A phenylalanine sat at the heart of this site on a DUF86 domain-containing protein, in a hydrophobic patch bordered by charged residues and a loop. All structures and outcomes here were computed, with no experimental confirmation.

The target: MVDKELLSRKISQLREYLVALQNADDITWNKYEEDYRTRAFVERYLQLCIEKVIDIGNHFISFHRWREPDGYRDLFHVLHENGIIPEEHLKTFQNMVSFRNLLVHRYEKTDNEVIFDIFKRRLSDFDLFIILVTEWIKIRGNTRA

The starting design, an 80-residue minibinder: KKPLSEEQKKEVMRVFRLWIRLFYLGADSGEPIPEKDLDELEKSLEDLLKVLDEVEETEEVKEYKMDARDQLEEVREKRQ

Predicted starting complex, target first:
């Protein structure tokens, strides 16, 4: 009960960040390159999305007392072992963590193209995570009684 | 041991950017990664890990080492 409420709140936060990015799909490369406010928005919200994915994953691991991950990439192995993430999608979420390092430690000139390309082409990865988590909760809720 | 320098951190980010272009963004194309690009990435990751082993092991450095090791393993698996 308490777990479902807290987890639902985390998923809603992720969806809020994701929708903000999806509603900004009119941002062009020229706008992104020229306008630091546009860059700050895109980069901050991408970071918020990724950090919320990690937060949700850690929540599952802590609440269910699953195996402690050895670093962020192993977090998704733990989620896979416990049926949240199918094998075919495991690398997608591990690559998301590698991308997070660019967002946190970016050098503006060298990383702008990669960050923009992720914004235009990989937002569906966050939709996928929400679907996988929501479906897993549904199955557990049906069998919990 | 010396702290991770700004030049070394720039090299970390260059290698991670190459990884993302080839393995995250490149995955959409369905085409195999060119052997030359895999060679460059593998060598860059190996060199990066040697550098990271010689610097002060902060939490930041530990994270970079874990990522680079996983990336290197995946590159080597791809080449099999």
């Amino acid at each position: 009960m308490v777990d479902k409420e807290l987890l639902s709140r985390k998923i809603s936060q992720l969806r809020e960040y994701l929708v903000a990015l999806q509603n900004a799909d009119d941002i062009t490369w020229n706008k992104y390159e020229e306008d630091y406010r546009t860059r700050a928005f895109v980069e901050r919200y991408l970071q918020l999305c990724i950090e919320k994915v990690i937060d949700i994953g850690n929540h599952f691991i802590s609440f269910h007392r699953w195996r402690e991950p050895d670093g962020y990439r192993d977090l998704f192995h733990v989620l896979h072992e416990n049926g949240i993430i199918p094998e075919e999608h495991l690398k997608t979420f591990q690559n998301m963590v590698s991308f997070r390092n660019l967002l946190v430690h970016r050098y503006e000139k060298t990383d702008n193209e990669v960050i923009f390309d992720i914004f235009k082409r990989r937002l569906s990865d966050f939709d996928l995570f929400i679907i996988l988590v929501t479906e897993w909760i549904k199955i557990r809720g049906n069998t919990r009684a | 041991k010396k702290p991770l320098s700004e030049e070394q951190k720039k090299e970390v980010m260059r290698v991670f950017r190459l990884w993302i272009r080839l393995f995250y963004l490149g995955a959409d194309s369905g085409e195999p990664i060119p052997e030359k690009d895999l060679d460059e990435l593998e060598k860059s990751l190996e060199d990066l890990l040697k550098v990271l082993d010689e610097v002060e092991e902060t939490e930041e450095v530990k994270e970079y080492k874990m990522d680079a090791r996983d990336q290197l393993e995946e590159v080597r698996e791809k080449r099999q």

The binder's helix 1 laid Ile20 and Tyr24 against that phenylalanine, the target's Phe99, while helix 3 faced the target's Arg73, Arg100 and Asn101. Each mutant was built on, and compared with, the best binder so far, called the parent sequence.

The first mutant changed Arg17 to Phe in helix 1. The arginine had touched the target's Thr110 and Val114 and formed a salt bridge with Asp111. The complex was predicted to form about as readily, and the edit was dropped. The ring lay against those residues and Leu102, perhaps replacing polar bonds with packing of similar value.

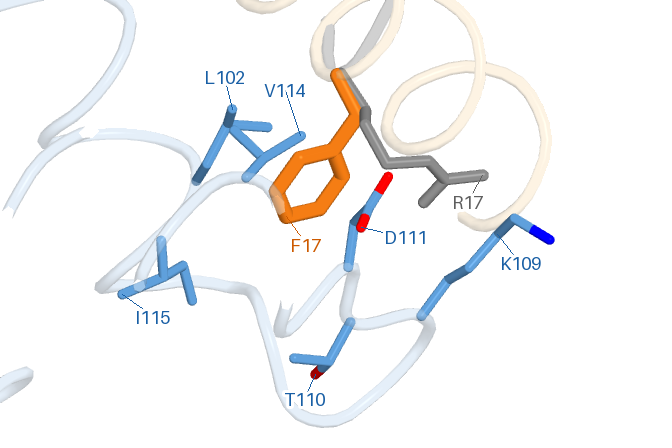
Arg17 to Phe near the target's Leu102, Thr110, Asp111 and Val114, with the old side chain gray, the new one orange and target residues blue. Here and below, any dashes link polar atoms that lie close in one sampled model; the text follows the consensus of the predictions, so the two can differ.

In helix 3, Asp70, which had formed a salt bridge with the target's Arg73, went to Trp. The computed verdict was favorable, and this mutant became the parent sequence. Tryptophan still lay against Arg73 and also reached Gln94 and Asn95. Covering that broader surface probably outweighed the lost charge pair.

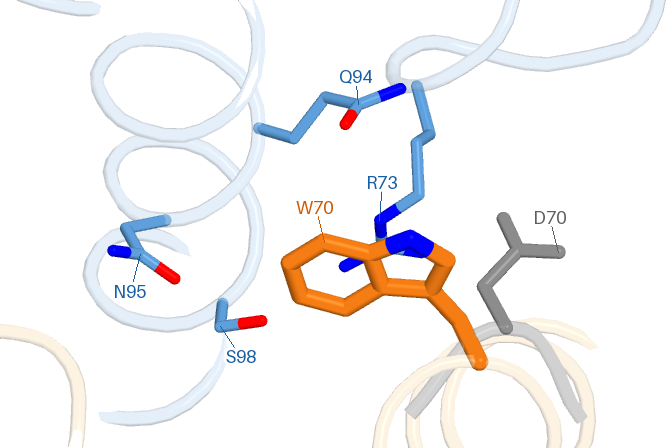
Asp70 to Trp, with the target's Arg73, Gln94 and Asn95.

The next mutant combined Leu25 to Tyr with Glu77 to Gln. Leu25 had nestled against the target's Asp117, Ile118 and Arg121, while Glu77 only grazed Lys91. In predicted binding, this was a large step backward. Tyr25 hydrogen-bonded to Arg121 but lost Ile118, as did the binder's Ile20, and Gln77 made no lasting contact. Disturbed hydrophobic packing was a plausible cause, though the edits were not separated.

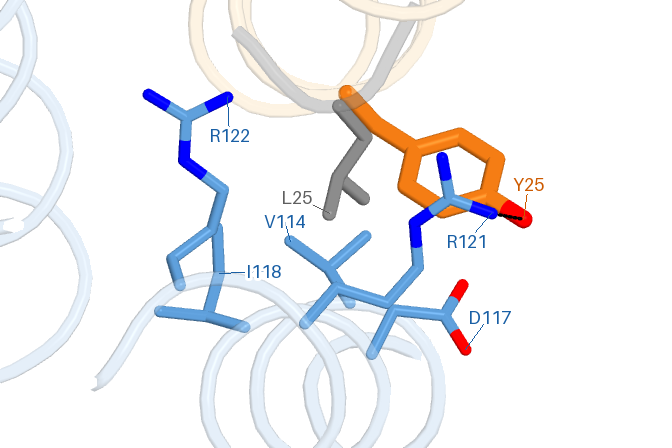
Leu25 to Tyr, with the target's Asp117, Ile118 and Arg121.

Trp70, spanning the target's Arg73, Gln94 and Asn95, was then changed to Phe. Predicted affinity went down, so tryptophan stayed. The smaller ring kept Arg73 and Gln94 but missed Asn95, suggesting that reach mattered as well as aromatic character.

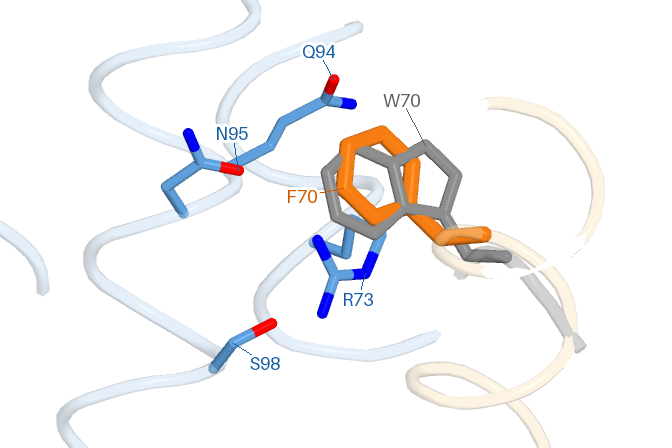
Trp70 to Phe, with the target's Arg73, Gln94 and Asn95.

Asp28 to Glu and Asp67 to Glu came together. Asp28 had paired with the target's Arg122. Asp67, in helix 3, had paired with Arg73, touched Ser98 and hydrogen-bonded to Asn101. Modelled binding was about equivalent, and the parent sequence stood. Glu28 moved its salt bridge to Arg121, while Glu67 kept its partners and added a hydrogen bond to Ser98. With both charges preserved, the extra length seemed tolerable.

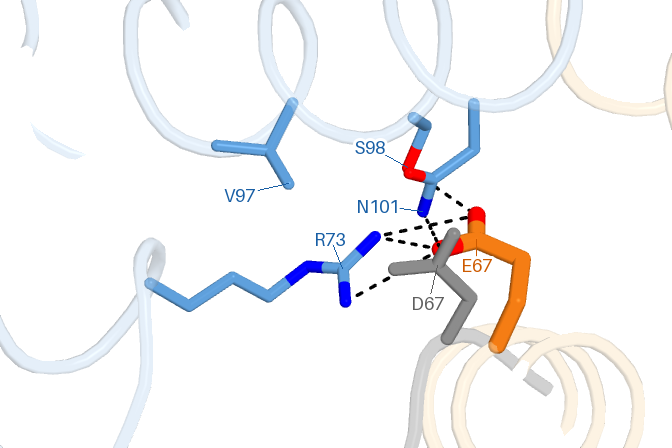
Asp67 to Glu, with the target's Arg73, Ser98 and Asn101.

Lys10 to Arg altered a helix 1 residue that had touched the target's Tyr107 and Glu108, with a backbone hydrogen bond to Tyr107. The prediction was essentially indistinguishable from that for the parent sequence, which was retained. Arginine met the same two residues, as might be expected of another long, positive side chain.

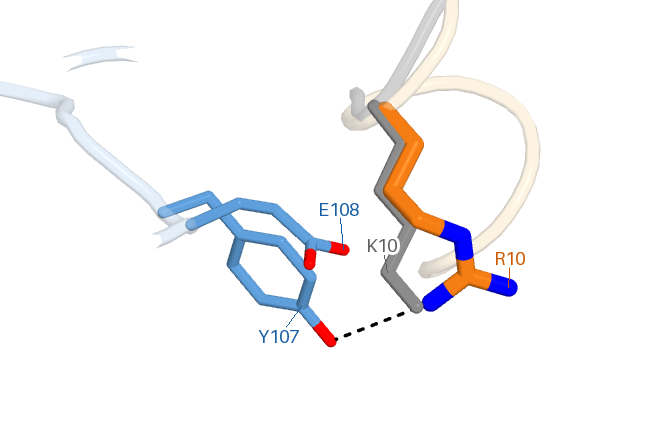
Lys10 to Arg, with the target's Tyr107 and Glu108.

Another mutant joined Tyr64 to Asn with Asp67 to Ser. Tyr64 had rested on the target's His105, and Asp67 had linked Arg73, Ser98 and Asn101. The complex was predicted to form less readily, and both edits were discarded. Each shorter side chain merely brushed Asn101, and several helix 1 contacts with the target's loop disappeared. Losing the ring, the charge or both could have been responsible.

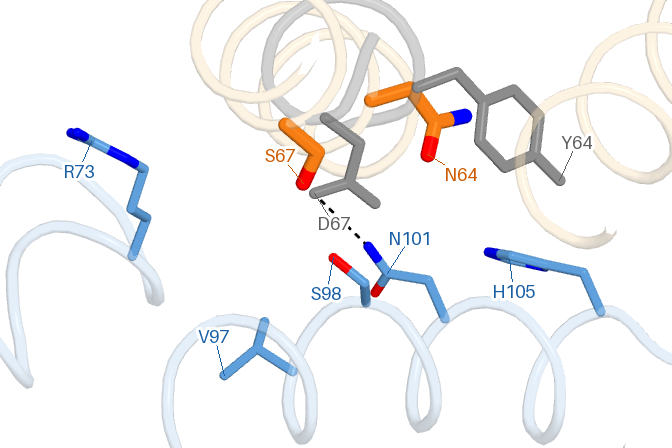
Tyr64 to Asn and Asp67 to Ser, with the target's Arg73, Asn101 and His105.

Arg17 to Glu reversed a charge. In the current parent sequence, the arginine had formed salt bridges with the target's Glu108 and Asp111 and touched Leu102, Thr110 and Val114. The computed effect was negligible, and the edit was not kept. Glutamate still met Leu102 and Val114 but sat near the like charge of Asp111. The salt bridges apparently contributed little on balance.

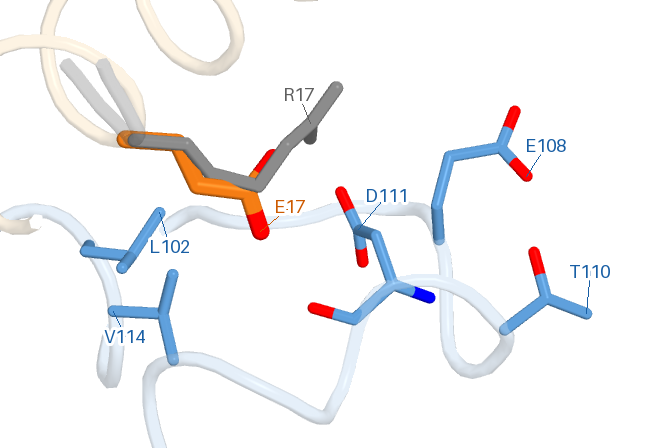
Arg17 to Glu, with the target's Leu102, Glu108, Asp111 and Val114.

Arg17 to Gln put a neutral amide in place of the same doubly bridged arginine. Predicted binding showed neither a gain nor a loss, so Arg17 remained. Glutamine touched only the target's Leu102 and Asp111, further suggesting a position with little preference for charge.

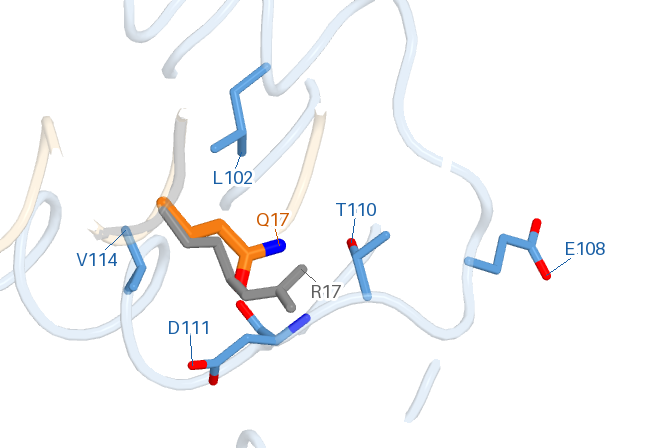
Arg17 to Gln, with the target's Leu102 and Asp111.

Met13 to Val was paired with Asp67 to Ala. Met13, in helix 1, had lain against the target's Leu102 and His105, and Asp67 had engaged Arg73, Ser98 and Asn101. Predicted affinity fell sharply, and the mutant was set aside. Valine touched His105 and Tyr107 but not Leu102, while alanine scarcely reached Asn101. Lost hydrophobic and polar contacts may both have contributed.

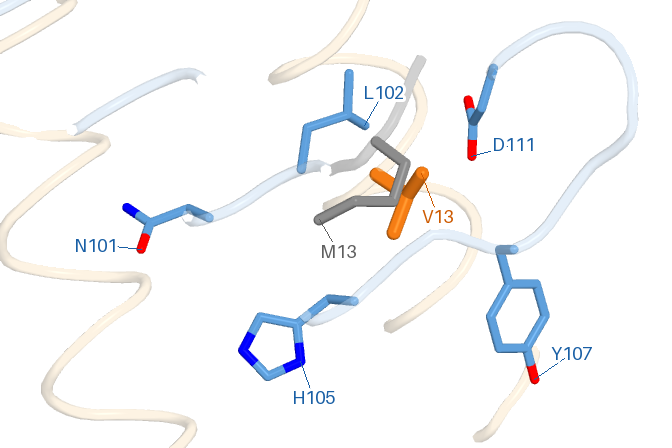
Met13 to Val, with the target's Leu102, His105 and Tyr107.

Asp67 to Asn, made alone, kept the shape but removed the charge of the residue that had bonded to the target's Arg73 and Asn101. Modelled binding was looser, and aspartate stayed. Asparagine hydrogen-bonded to Ser98 but lost both of those partners. This pointed to a need for negative charge, consistent with the glutamate, serine and alanine mutants.

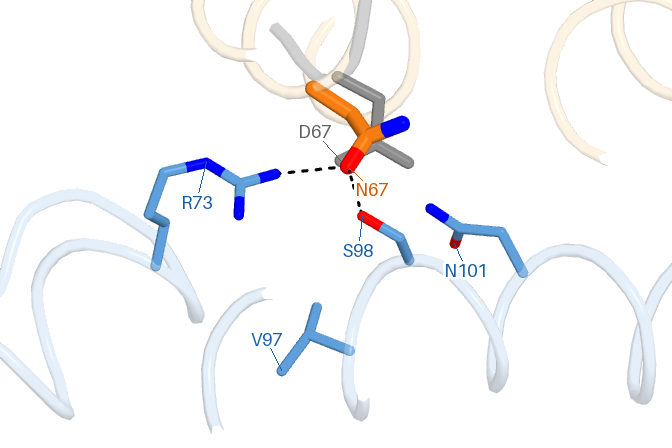
Asp67 to Asn, with the target's Arg73, Ser98 and Asn101.

Nearby in helix 3, Glu63 to Leu replaced the salt-bridge partner of the target's Arg100. The mutant was predicted to bind less tightly and was dropped. Leucine found no stable contact, so it probably offered nothing in return for the charge pair.

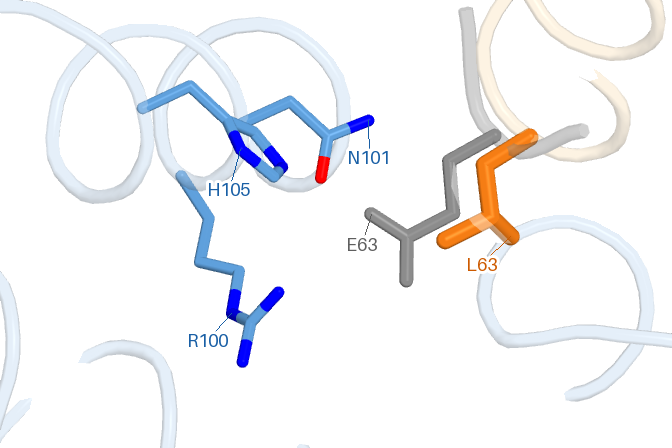
Glu63 to Leu, with the target's Arg100.

Arg21, which had reached from helix 1 to form salt bridges with the target's Glu113 and Asp117, went to Trp. The complex was expected to form less readily, so arginine was retained. The ring only skimmed Val114 and Asp117. This acidic edge seemed better served by a flexible positive side chain than by bulk.

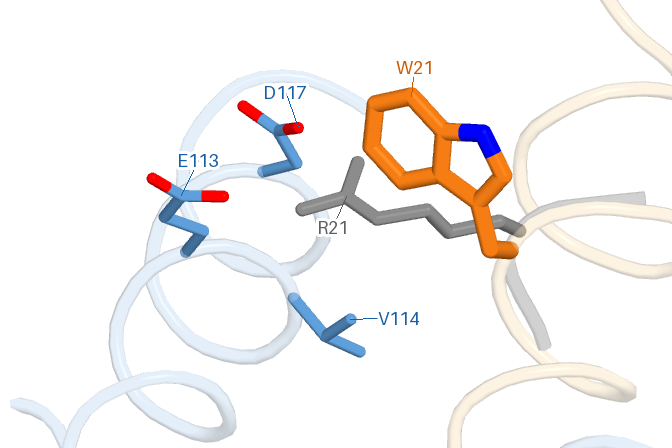
Arg21 to Trp, with the target's Glu113, Val114 and Asp117.

Phe23 to Lys came with Glu63 to Met. Phe23 had made slight contact with the target's Asn95, and Glu63 had paired with Arg100. The computed verdict was unfavorable, and neither edit was kept. Lysine likewise grazed Asn95, while methionine settled against Asn101 and His105. Losing the Arg100 salt bridge would fit the leucine result, although Lys23 may have shared the cost.

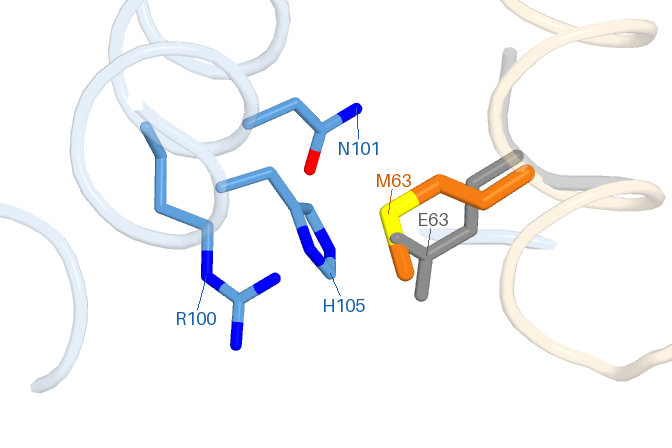
Glu63 to Met, with the target's Arg100, Asn101 and His105.

Arg17 to His was combined with Asp67 to Asn, replacing the partners of the target's Glu108 and Asp111 and of its Arg73 and Asn101, respectively. Predicted binding took a step backward, leaving the parent sequence unchanged. Histidine preserved the packing around Leu102 and Val114 and hydrogen-bonded to the backbone of Asp111, while the binder's Asn67 engaged only Ser98. Since Asn67 had been unfavorable alone, it was the likelier cause.

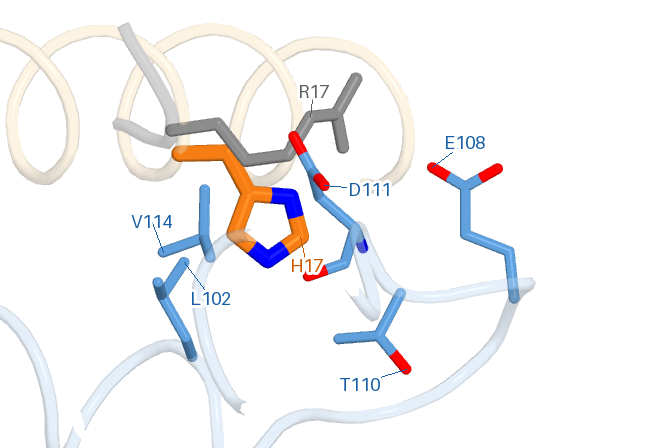
Arg17 to His, with the target's Leu102, Asp111 and Val114.

Lys9 to Tyr and Trp19 to Tyr were made together in helix 1. Lys9 had leaned on the target's His105 and Tyr107, while Trp19 had hardly touched Asn95 and Ser98. Predicted affinity went up, and this mutant became the parent sequence. Tyr9 lay against Arg106 and Tyr107 and hydrogen-bonded to the backbone of Val104 and Arg106. Tyr19 both packed against and hydrogen-bonded to Asn95. A ring tipped with a hydroxyl plausibly suited these polar surfaces, but neither edit could be credited alone.

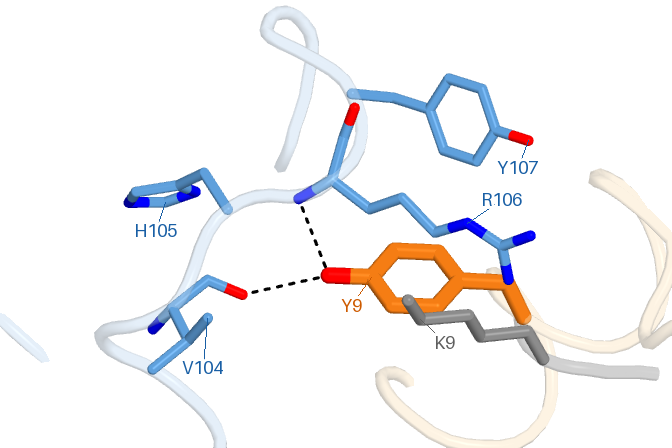
Lys9 to Tyr, with the target's Val104, Arg106 and Tyr107.

That mutant was the best overall, carrying Lys9 to Tyr, Trp19 to Tyr and Asp70 to Trp. Its interface was confidently modelled, and its predicted binding was far better than that of the starting design.

Its sequence: KKPLSEEQYKEVMRVFRLYIRLFYLGADSGEPIPEKDLDELEKSLEDLLKVLDEVEETEEVKEYKMDARWQLEEVREKRQ

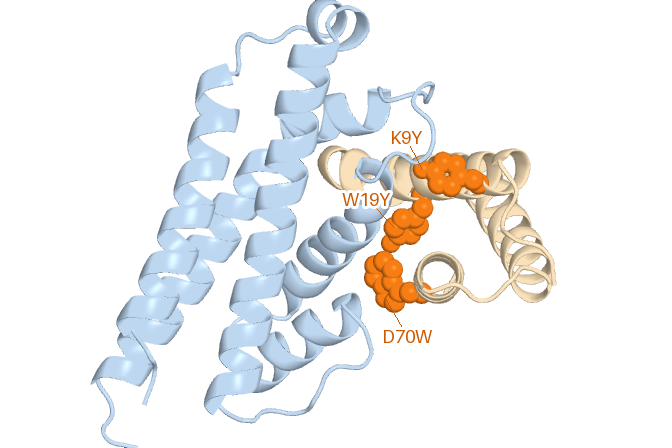
The final complex, with the target pale blue, the binder pale orange and the side chains that differ from the start as orange spheres.

The predictions favored a hydrophobic center, with the binder's Ile20, Tyr24 and Leu25 covering the patch around the target's Phe99, Val114 and Ile118, although Ile20 and Tyr24 were never varied. Around it, they favored tryptophan at binder position 70, large enough to span the target's Arg73 to Asn95, and tyrosines at 9 and 19, tested only as a pair, facing the loop backbone and Asn95.

Charge mattered selectively. The predictions preferred acids at binder positions 63 and 67, opposite the target's Arg100 and Arg73, and arginine at 21, opposite Glu113 and Asp117. Position 17 tolerated aromatic, acidic and neutral replacements, and 10 accepted either lysine or arginine. The changes to avoid were neutralizing 63 or 67, putting tryptophan at 21 and shrinking the ring at 70. On the weaker evidence of paired edits, the predictions also argued against enlarging Leu25 or shortening Met13 or Tyr64.